The target is a DUF3224 domain-containing protein from Eubacteriales.

Target sequence: MVDGKYSIVMQTPMGPVNGTLTLKTDGERLSGILEAMGGRHPFTGGTVRGDECTFTSVFQTPLGKIQLSVKGLIQGDAFRATARTQMGVITALGKRVHSGGQRKG

Starting nanobody, numbered sequentially along the chain: EVKLVESGGGLVQPGGSLRLSCAASGSISRLDLMGWYRQTPGKQRDLVADILDDGSPLYGDSVKGRFTISRDNTKNTVYLQMNSLKPEDTAVYYCYGFRLGGDLYWGQGTQVTVSS

Predicted structure:
């Protein structure tokens, strides 16, 4: 199951960028929110098959719109992805963020 | 279909305060992300603030320390408390919302004017 929240590091041409990625599936459909670079960027229309996910999106940034084509793999708590953009290729590595202890059961 | 309805805009003096509200209605599931952008004429919309359903806020640099975003998940409503208002805060403020598994929604906008 790919649903969850992931702490990620994206390797961009401008250096590493930290982010948070939240993923949710509905059947084979994928949606999510990427928090990075001072913004939150929702997306829809992605696809999940097994441990693999893909999505495309256009994120509004202060420098303009950035188009993304992402292919990711989730194995246990590990997240790995490649994103193609009009400014080049970004790789990402991350891991699932687990909730701390619960007050009740 | 989700509809966003804003309220609370208006005219205020510099240094004053306003509180914006934005309620989601229609075929309602909880929105995972709600917030505001603002737009001055001839410019792109700028992030003011948004907030996840867990209460985690995010602020644009120009409003940090002056604005506070909050939400009431039982009412699908987001609030923006705007303090220490400046003339450069004058803009149309647009509510927005997003539901995982759904779409991005925008309100019609509410005018905030900060002038003597």

The structures and effects on binding described here are a computational model's best guesses, and none has been measured.

The replacement F98L, applied to this binder, is predicted to yield a looser binder. The binder's Phe98, in CDR3, lies against the target's Ile33, Pro42, Phe43 and Thr44, whereas with leucine the model cannot place the binder reliably. Leucine is still hydrophobic, so this patch may need the broad, flat face of a ring. The starting design remains the current lead.

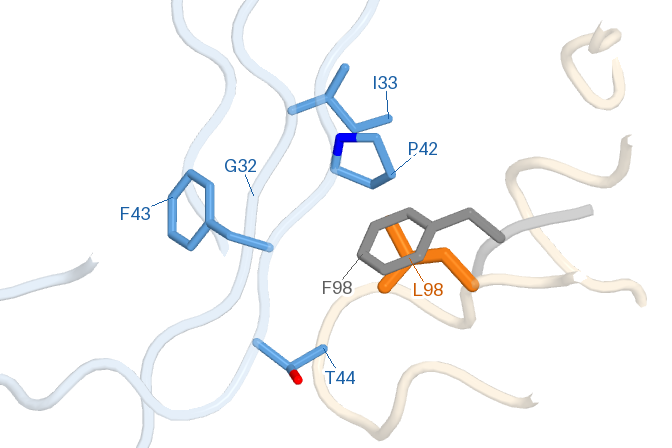
F98L beside the target's Ile33, Pro42, Phe43 and Thr44, with the old side chain gray, the new one orange and target residues blue. Only one of the repeated predictions is pictured each time, with dashes for its possible hydrogen bonds; the text counts only contacts that most of the models share.

Relative to the current lead, L33A, D50V and L100V together make a much poorer binder in the prediction. The binder's Leu33 (CDR1) rests on the target's Arg40 and Pro42, its Asp50 (CDR2) forms a salt bridge with that arginine, and its Leu100 (CDR3) covers the target's Lys24, Ser31, Gly32 and Ile33. Shortening both leucines and removing the charge leaves no dependable pose, though the blame cannot be divided among them.

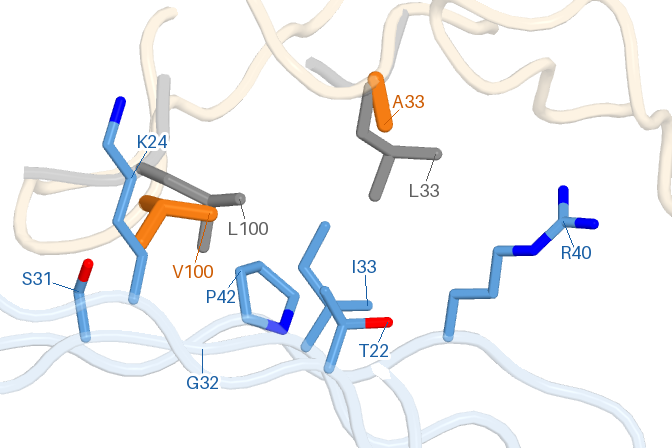
L100V and L33A, overlaid on the earlier pose, near the target's Lys24, Ile33, Arg40 and Pro42.

In this binder, L33V alone is expected to reduce binding sharply. The model no longer settles on a complex. Valine is shorter than leucine and branches close to the backbone, so it probably cannot reach the target's Arg40 and Pro42 in the same way.

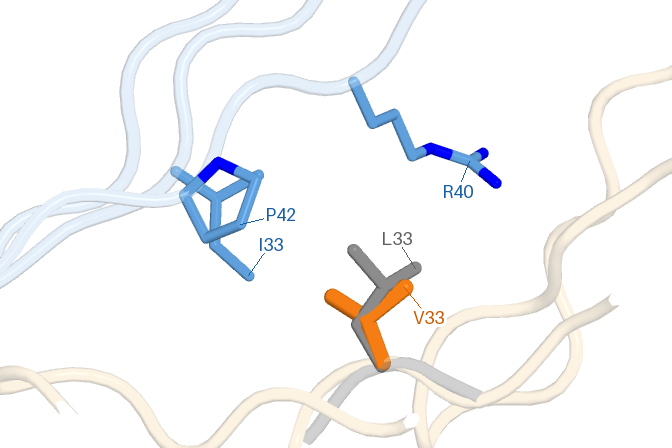
L33V, overlaid on the earlier pose, with the target's Ile33, Arg40 and Pro42.

If a design with S56K, F98V and L100T is tested, it should come out far behind the current lead. The binder's Ser56, in CDR2, hydrogen-bonds through its backbone to the target's Arg40, and lysine would bring a like charge near that arginine. The other replacements shrink the CDR3 side chains that flank the target's Ile33. Any of these could account for the uncertain pose.

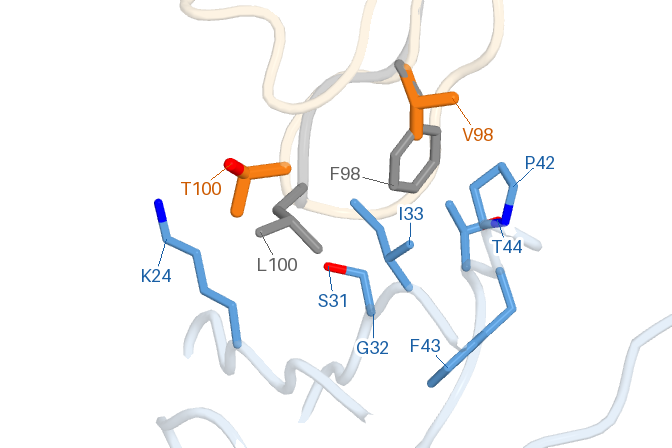
F98V and L100T, overlaid on the earlier pose, near the target's Lys24, Ile33, Pro42 and Phe43.

The complex bearing L52Y, L58D and G101L is likely much looser than with the current lead. In the binder's CDR2, Leu52 leans on the target's Arg40, and Leu58 spans the target's Glu35, Gly38, Gly39 and Arg40. The binder's Gly101, in CDR3, makes a backbone hydrogen bond to the target's Ser31. The new design has no reliable placement. Aspartate near Glu35 could be repelled, but added bulk at the other positions may matter as much.

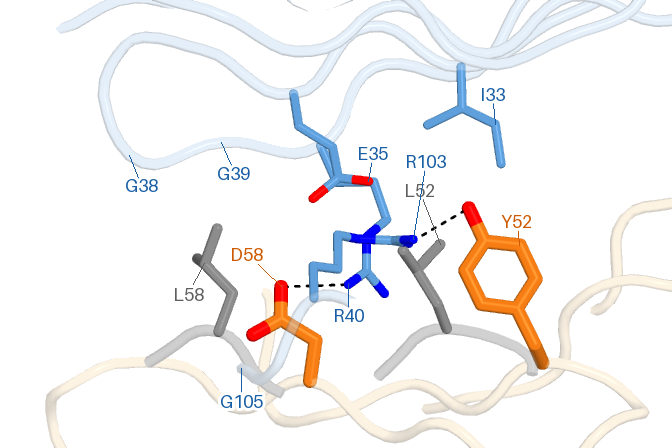
L52Y and L58D with the target's Glu35, Gly38, Gly39 and Arg40.

Predicted binding with L33P worsens greatly. Leucine's contacts with the target's Arg40 and Pro42 give way to an uncertain pose. Proline constrains the backbone and removes a hydrogen-bond donor, but it also shares valine's short reach, which suggests that length matters here.

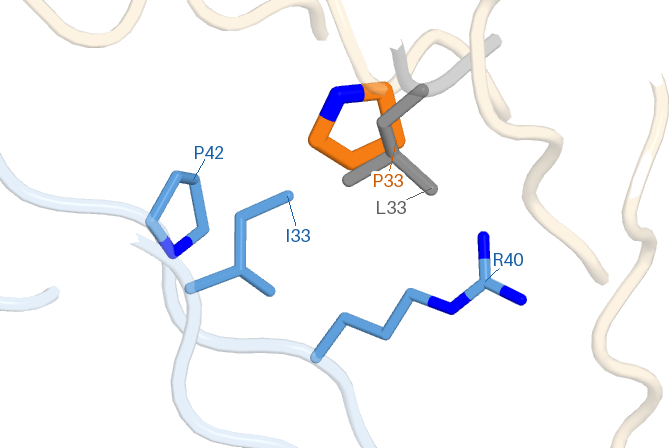
L33P beside the target's Ile33, Arg40 and Pro42.

L100Y is predicted to yield a much tighter binder. Tyrosine keeps leucine's contacts with the target's Lys24, Ser31, Gly32 and Ile33, and extends to Thr22. Glycine has no side chain, so the strand surface at Gly32 plausibly offers a flat bed for a ring, with the hydrocarbon part of Lys24 alongside. This design becomes the current lead, and Tyr100 is carried forward.

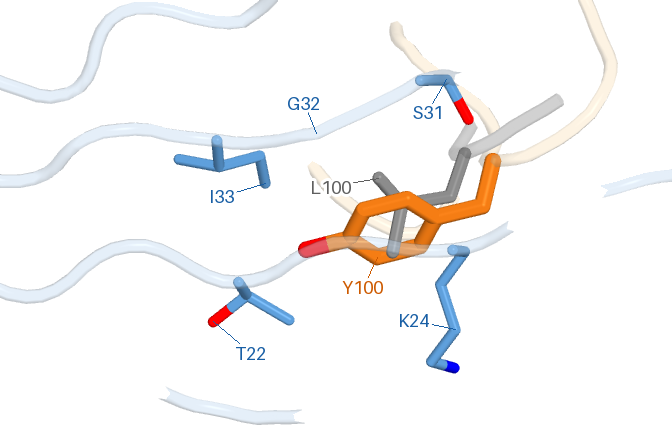
L100Y with the target's Thr22, Lys24, Ser31, Gly32 and Ile33.

Relative to the current lead, P57V makes an equivalent binder in the model. Proline and valine at this CDR2 position both only graze the target's Arg40. The binder's neighboring Ser56 gains a hydrogen bond to that arginine without evident benefit, a reminder that a new contact need not improve a design. The replacement is not kept.

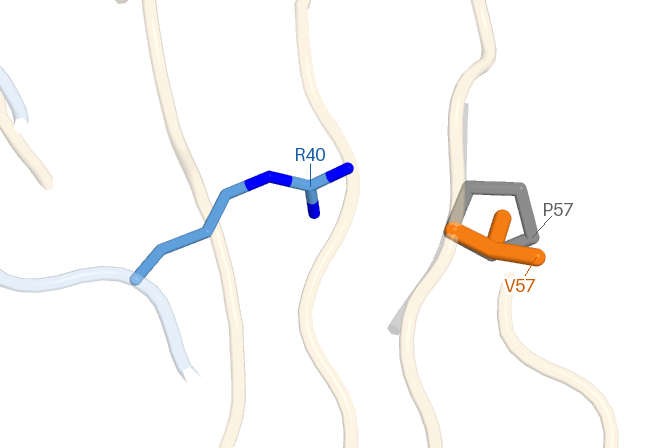
P57V near the target's Arg40.

In this binder, G101V is expected to reduce binding. The backbone hydrogen bond to the target's Ser31 survives, and valine adds a contact with the target's Asp26, so lost contacts do not explain the result. Perhaps the loop needs glycine's backbone freedom, or a hydrophobic group sits poorly against a carboxylate.

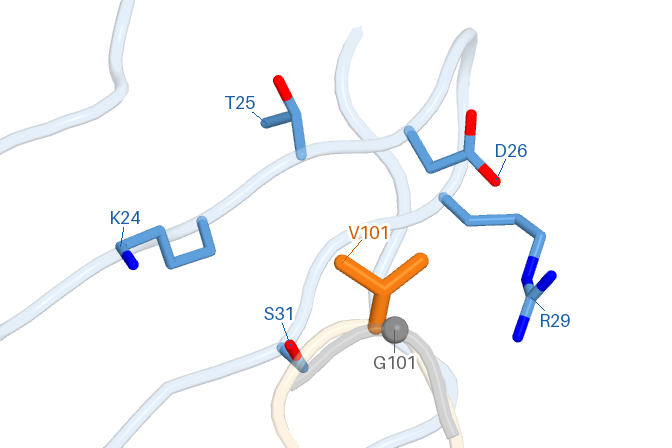
G101V with the target's Lys24, Asp26, Arg29 and Ser31.

If F98V is tested alone, it should come out far behind the current lead. In that lead, the binder's Phe98 covers the target's Ile33, Pro42 and Thr44; with valine, the model finds no convincing complex. Even with Tyr100 present, a small aliphatic side chain seems unable to stand in for the ring.

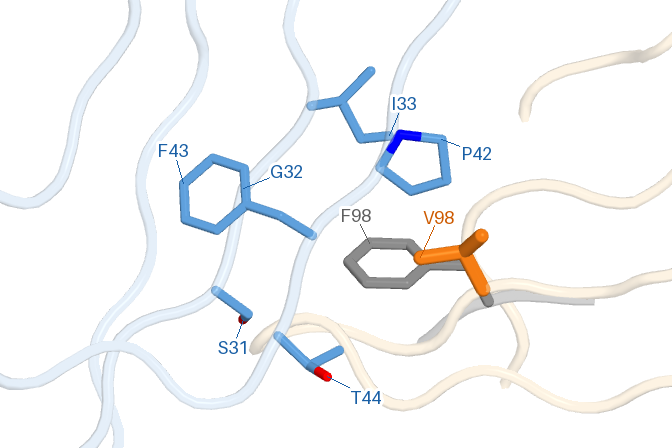
F98V, overlaid on the earlier pose, with the target's Ile33, Pro42, Phe43 and Thr44.

The complex bearing P57D, G102Y and D103G is likely tighter than with the current lead. Before and after, the binder's position 57 only brushes the target's Arg40, and its CDR3 positions 102 and 103 only skim the target's Thr44. The contacts shift elsewhere: the binder's Ser56 gains a hydrogen bond to Arg40 and its Phe98 regains the target's Phe43, while its Leu33 loses the target's Pro42.

The benefit may come from loop shape, or from a negative charge near Arg40, but no single replacement can be credited. The same Ser56 bond appeared with P57V to no effect, so it is unlikely to be the whole explanation. All three replacements are carried forward in the new current lead.

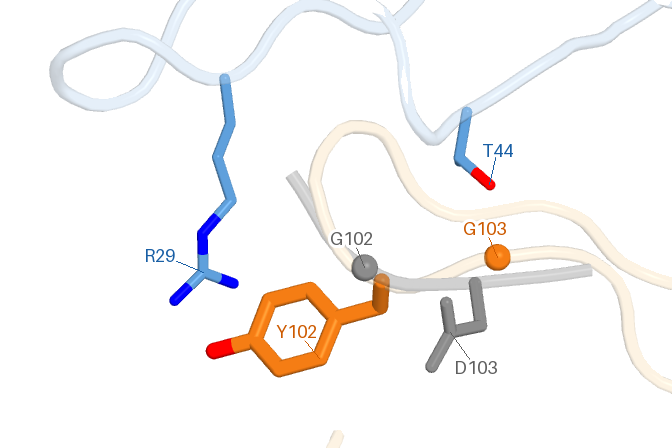
G102Y and D103G near the target's Arg29 and Thr44.

Predicted binding with Y100W worsens greatly. Tryptophan touches the target's Lys24, Ser31, Gly32 and Ile33, as tyrosine does, and also Thr22, which tyrosine no longer reaches in the current lead. Meanwhile the binder's Leu33 loses a contact it has in that lead with the target's Ile33. These small shifts hardly explain so large a drop. The wider indole may disturb how the binder sits, in which case this site rewards a particular shape more than sheer size.

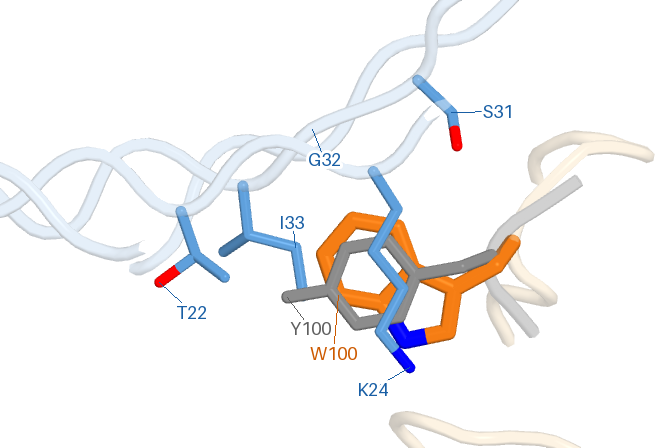
Y100W with the target's Thr22, Lys24, Ser31, Gly32 and Ile33.

I51G, S56Y and F98Y, applied together, are predicted to yield a much looser binder. The binder's position 51, in CDR2, stays marginal to the target's Arg40, though glycine may weaken the nanobody's own structure. Its Tyr56 keeps the backbone bond to Arg40 but loses serine's additional hydrogen bond. Its Tyr98 still lies on the target's Ile33, Pro42 and Phe43, gives up Thr44, and hydrogen-bonds to the backbone of the target's Gly32 and Phe43. Those new bonds do not rescue the design, and which replacement does the harm is unresolved.

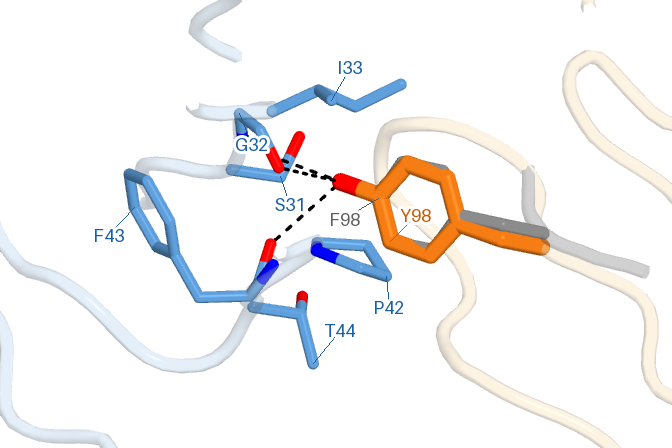
F98Y with the target's Gly32, Ile33, Pro42, Phe43 and Thr44.

Relative to the current lead, D50E, S56R and D57L make a much poorer binder in the prediction. All sit around the target's Arg40, where the binder's Asp50 supplies the salt bridge, Ser56 hydrogen-bonds and Asp57 is peripheral. The replacements lengthen the acid, add a positive charge and remove a negative one. Altered geometry or repulsion could each explain why no stable pose emerges.

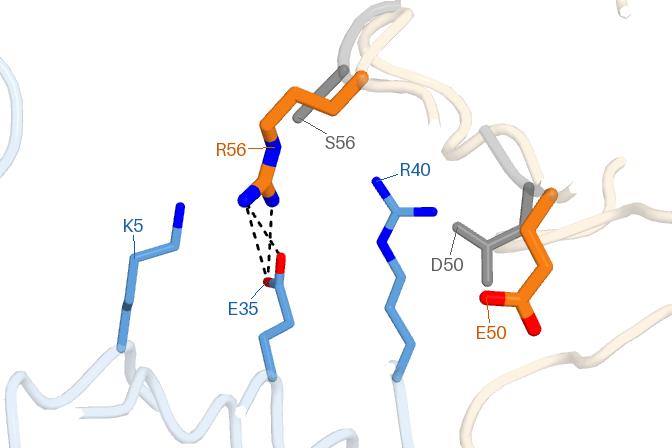
S56R and D50E with the target's Lys5, Glu35 and Arg40.

In this binder, I51P, L58N and Y102H together are expected to reduce binding sharply. The binder's Ile51 and Tyr102 have only glancing contact with the target, while its Leu58 covers the target's Gly38, Gly39 and Arg40. The variant cannot be placed with confidence. Asparagine takes away a hydrophobic surface, and proline could distort the strand leading into the CDR2 loop, but their effects cannot be separated.

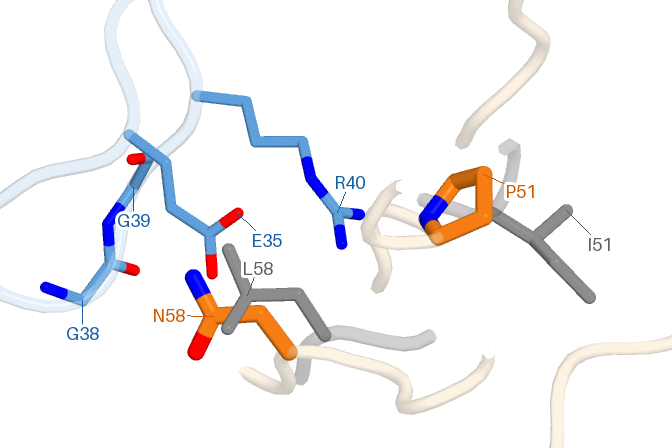
L58N and I51P, overlaid on the earlier pose, near the target's Glu35, Gly38, Gly39 and Arg40.

If D50N is tested, it should come out far behind the current lead. Asparagine is nearly the size and shape of aspartate but is neutral, so it cannot form the salt bridge with the target's Arg40, and the pose becomes unreliable. So conservative a replacement is good evidence that the charge itself matters.

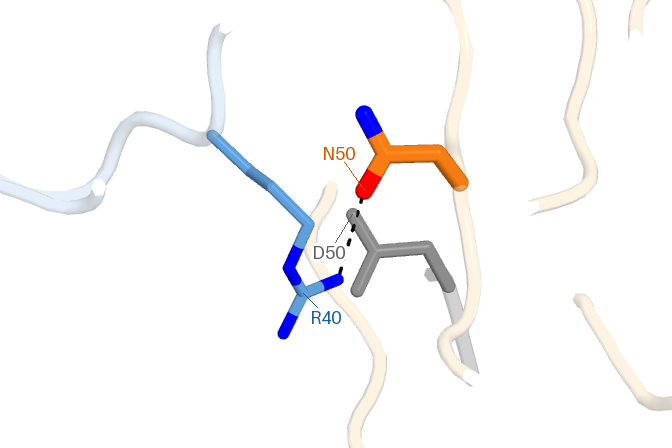
D50N beside the target's Arg40.

The complex bearing L58A is likely looser than with the current lead. Alanine gives up leucine's contacts with the target's Gly38 and Gly39 and scarcely reaches Arg40. The binder's Leu33 regains the target's Pro42, and its framework residue Gln44 touches the target's Gly64 and hydrogen-bonds to the backbone of the target's Lys65. These gains apparently do not compensate for uncovering the glycines.

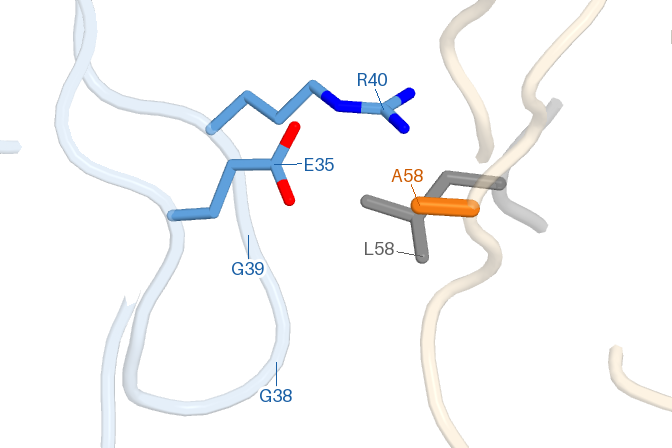
L58A with the target's Glu35, Gly38, Gly39 and Arg40.

Predicted binding with L52W, S56N and Y100L worsens greatly. The binder's Leu52 and Ser56, both in contact with the target's Arg40, become larger, and the ring over the target's Ser31 and Gly32 reverts to leucine. No trustworthy pose results. The earlier advantage of tyrosine over leucine suggests that the reversion contributes, and crowding around Arg40 may add to it.

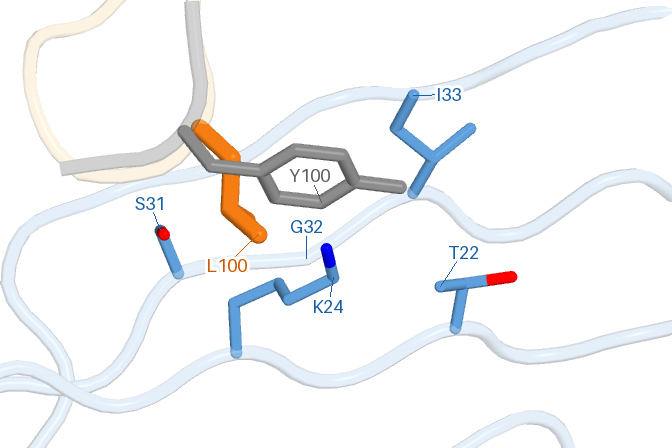
Y100L, overlaid on the earlier pose, with the target's Thr22, Lys24, Ser31, Gly32 and Ile33.

F98S is predicted to yield a much looser binder. Serine is too small and polar to reproduce phenylalanine's cover of the target's Ile33, Pro42, Phe43 and Thr44, and the model cannot settle on a complex. Together with leucine and valine, it points to a need for a broad nonpolar face here.

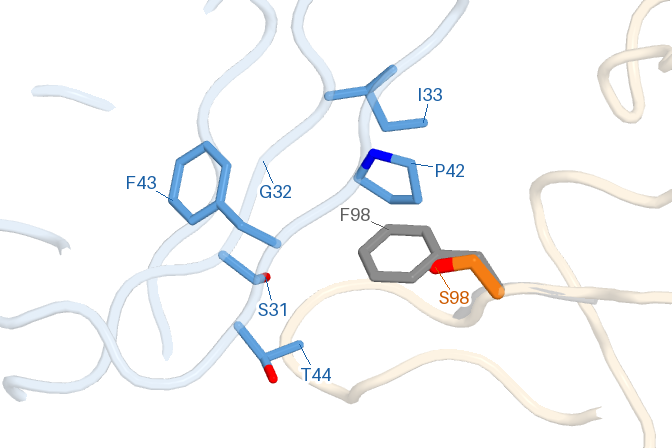
F98S, overlaid on the earlier pose, with the target's Ile33, Pro42, Phe43 and Thr44.

The best design overall carries L100Y, P57D, G102Y and D103G. It is predicted to bind much better than the starting nanobody, with moderate confidence in the modelled interface.

Final sequence: EVKLVESGGGLVQPGGSLRLSCAASGSISRLDLMGWYRQTPGKQRDLVADILDDGSDLYGDSVKGRFTISRDNTKNTVYLQMNSLKPEDTAVYYCYGFRYGYGLYWGQGTQVTVSS

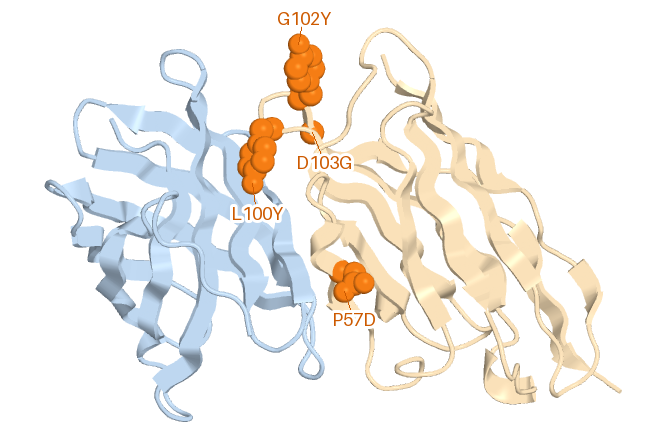
The whole final complex, with the target pale blue, the binder pale orange and the side chains that differ from the start as orange spheres.

The predictions favor a binder that surrounds the target's Arg40 and lays aromatic rings on the neighboring strands. Around that arginine, they favor a negatively charged Asp50 for the salt bridge, Ser56 for hydrogen bonding, and leucines at binder positions 33, 52 and 58, with Leu58 also covering the target's Gly38 and Gly39. Leu52 and Ser56 were changed only in combinations, so their requirements are less certain.

In CDR3, the predictions favor Phe98 over the target's Ile33, Pro42, Phe43 and Thr44, Tyr100 over its Lys24, Ser31, Gly32 and Ile33, and Gly101 with a backbone bond to its Ser31. The binder's Asp57, Tyr102 and Gly103 lie at the margin and are supported only as a set. The changes to avoid, on these predictions, are neutralizing the binder's Asp50, shortening its Leu33 or Leu58, removing the ring at 98, enlarging Tyr100 to tryptophan, and putting valine at 101.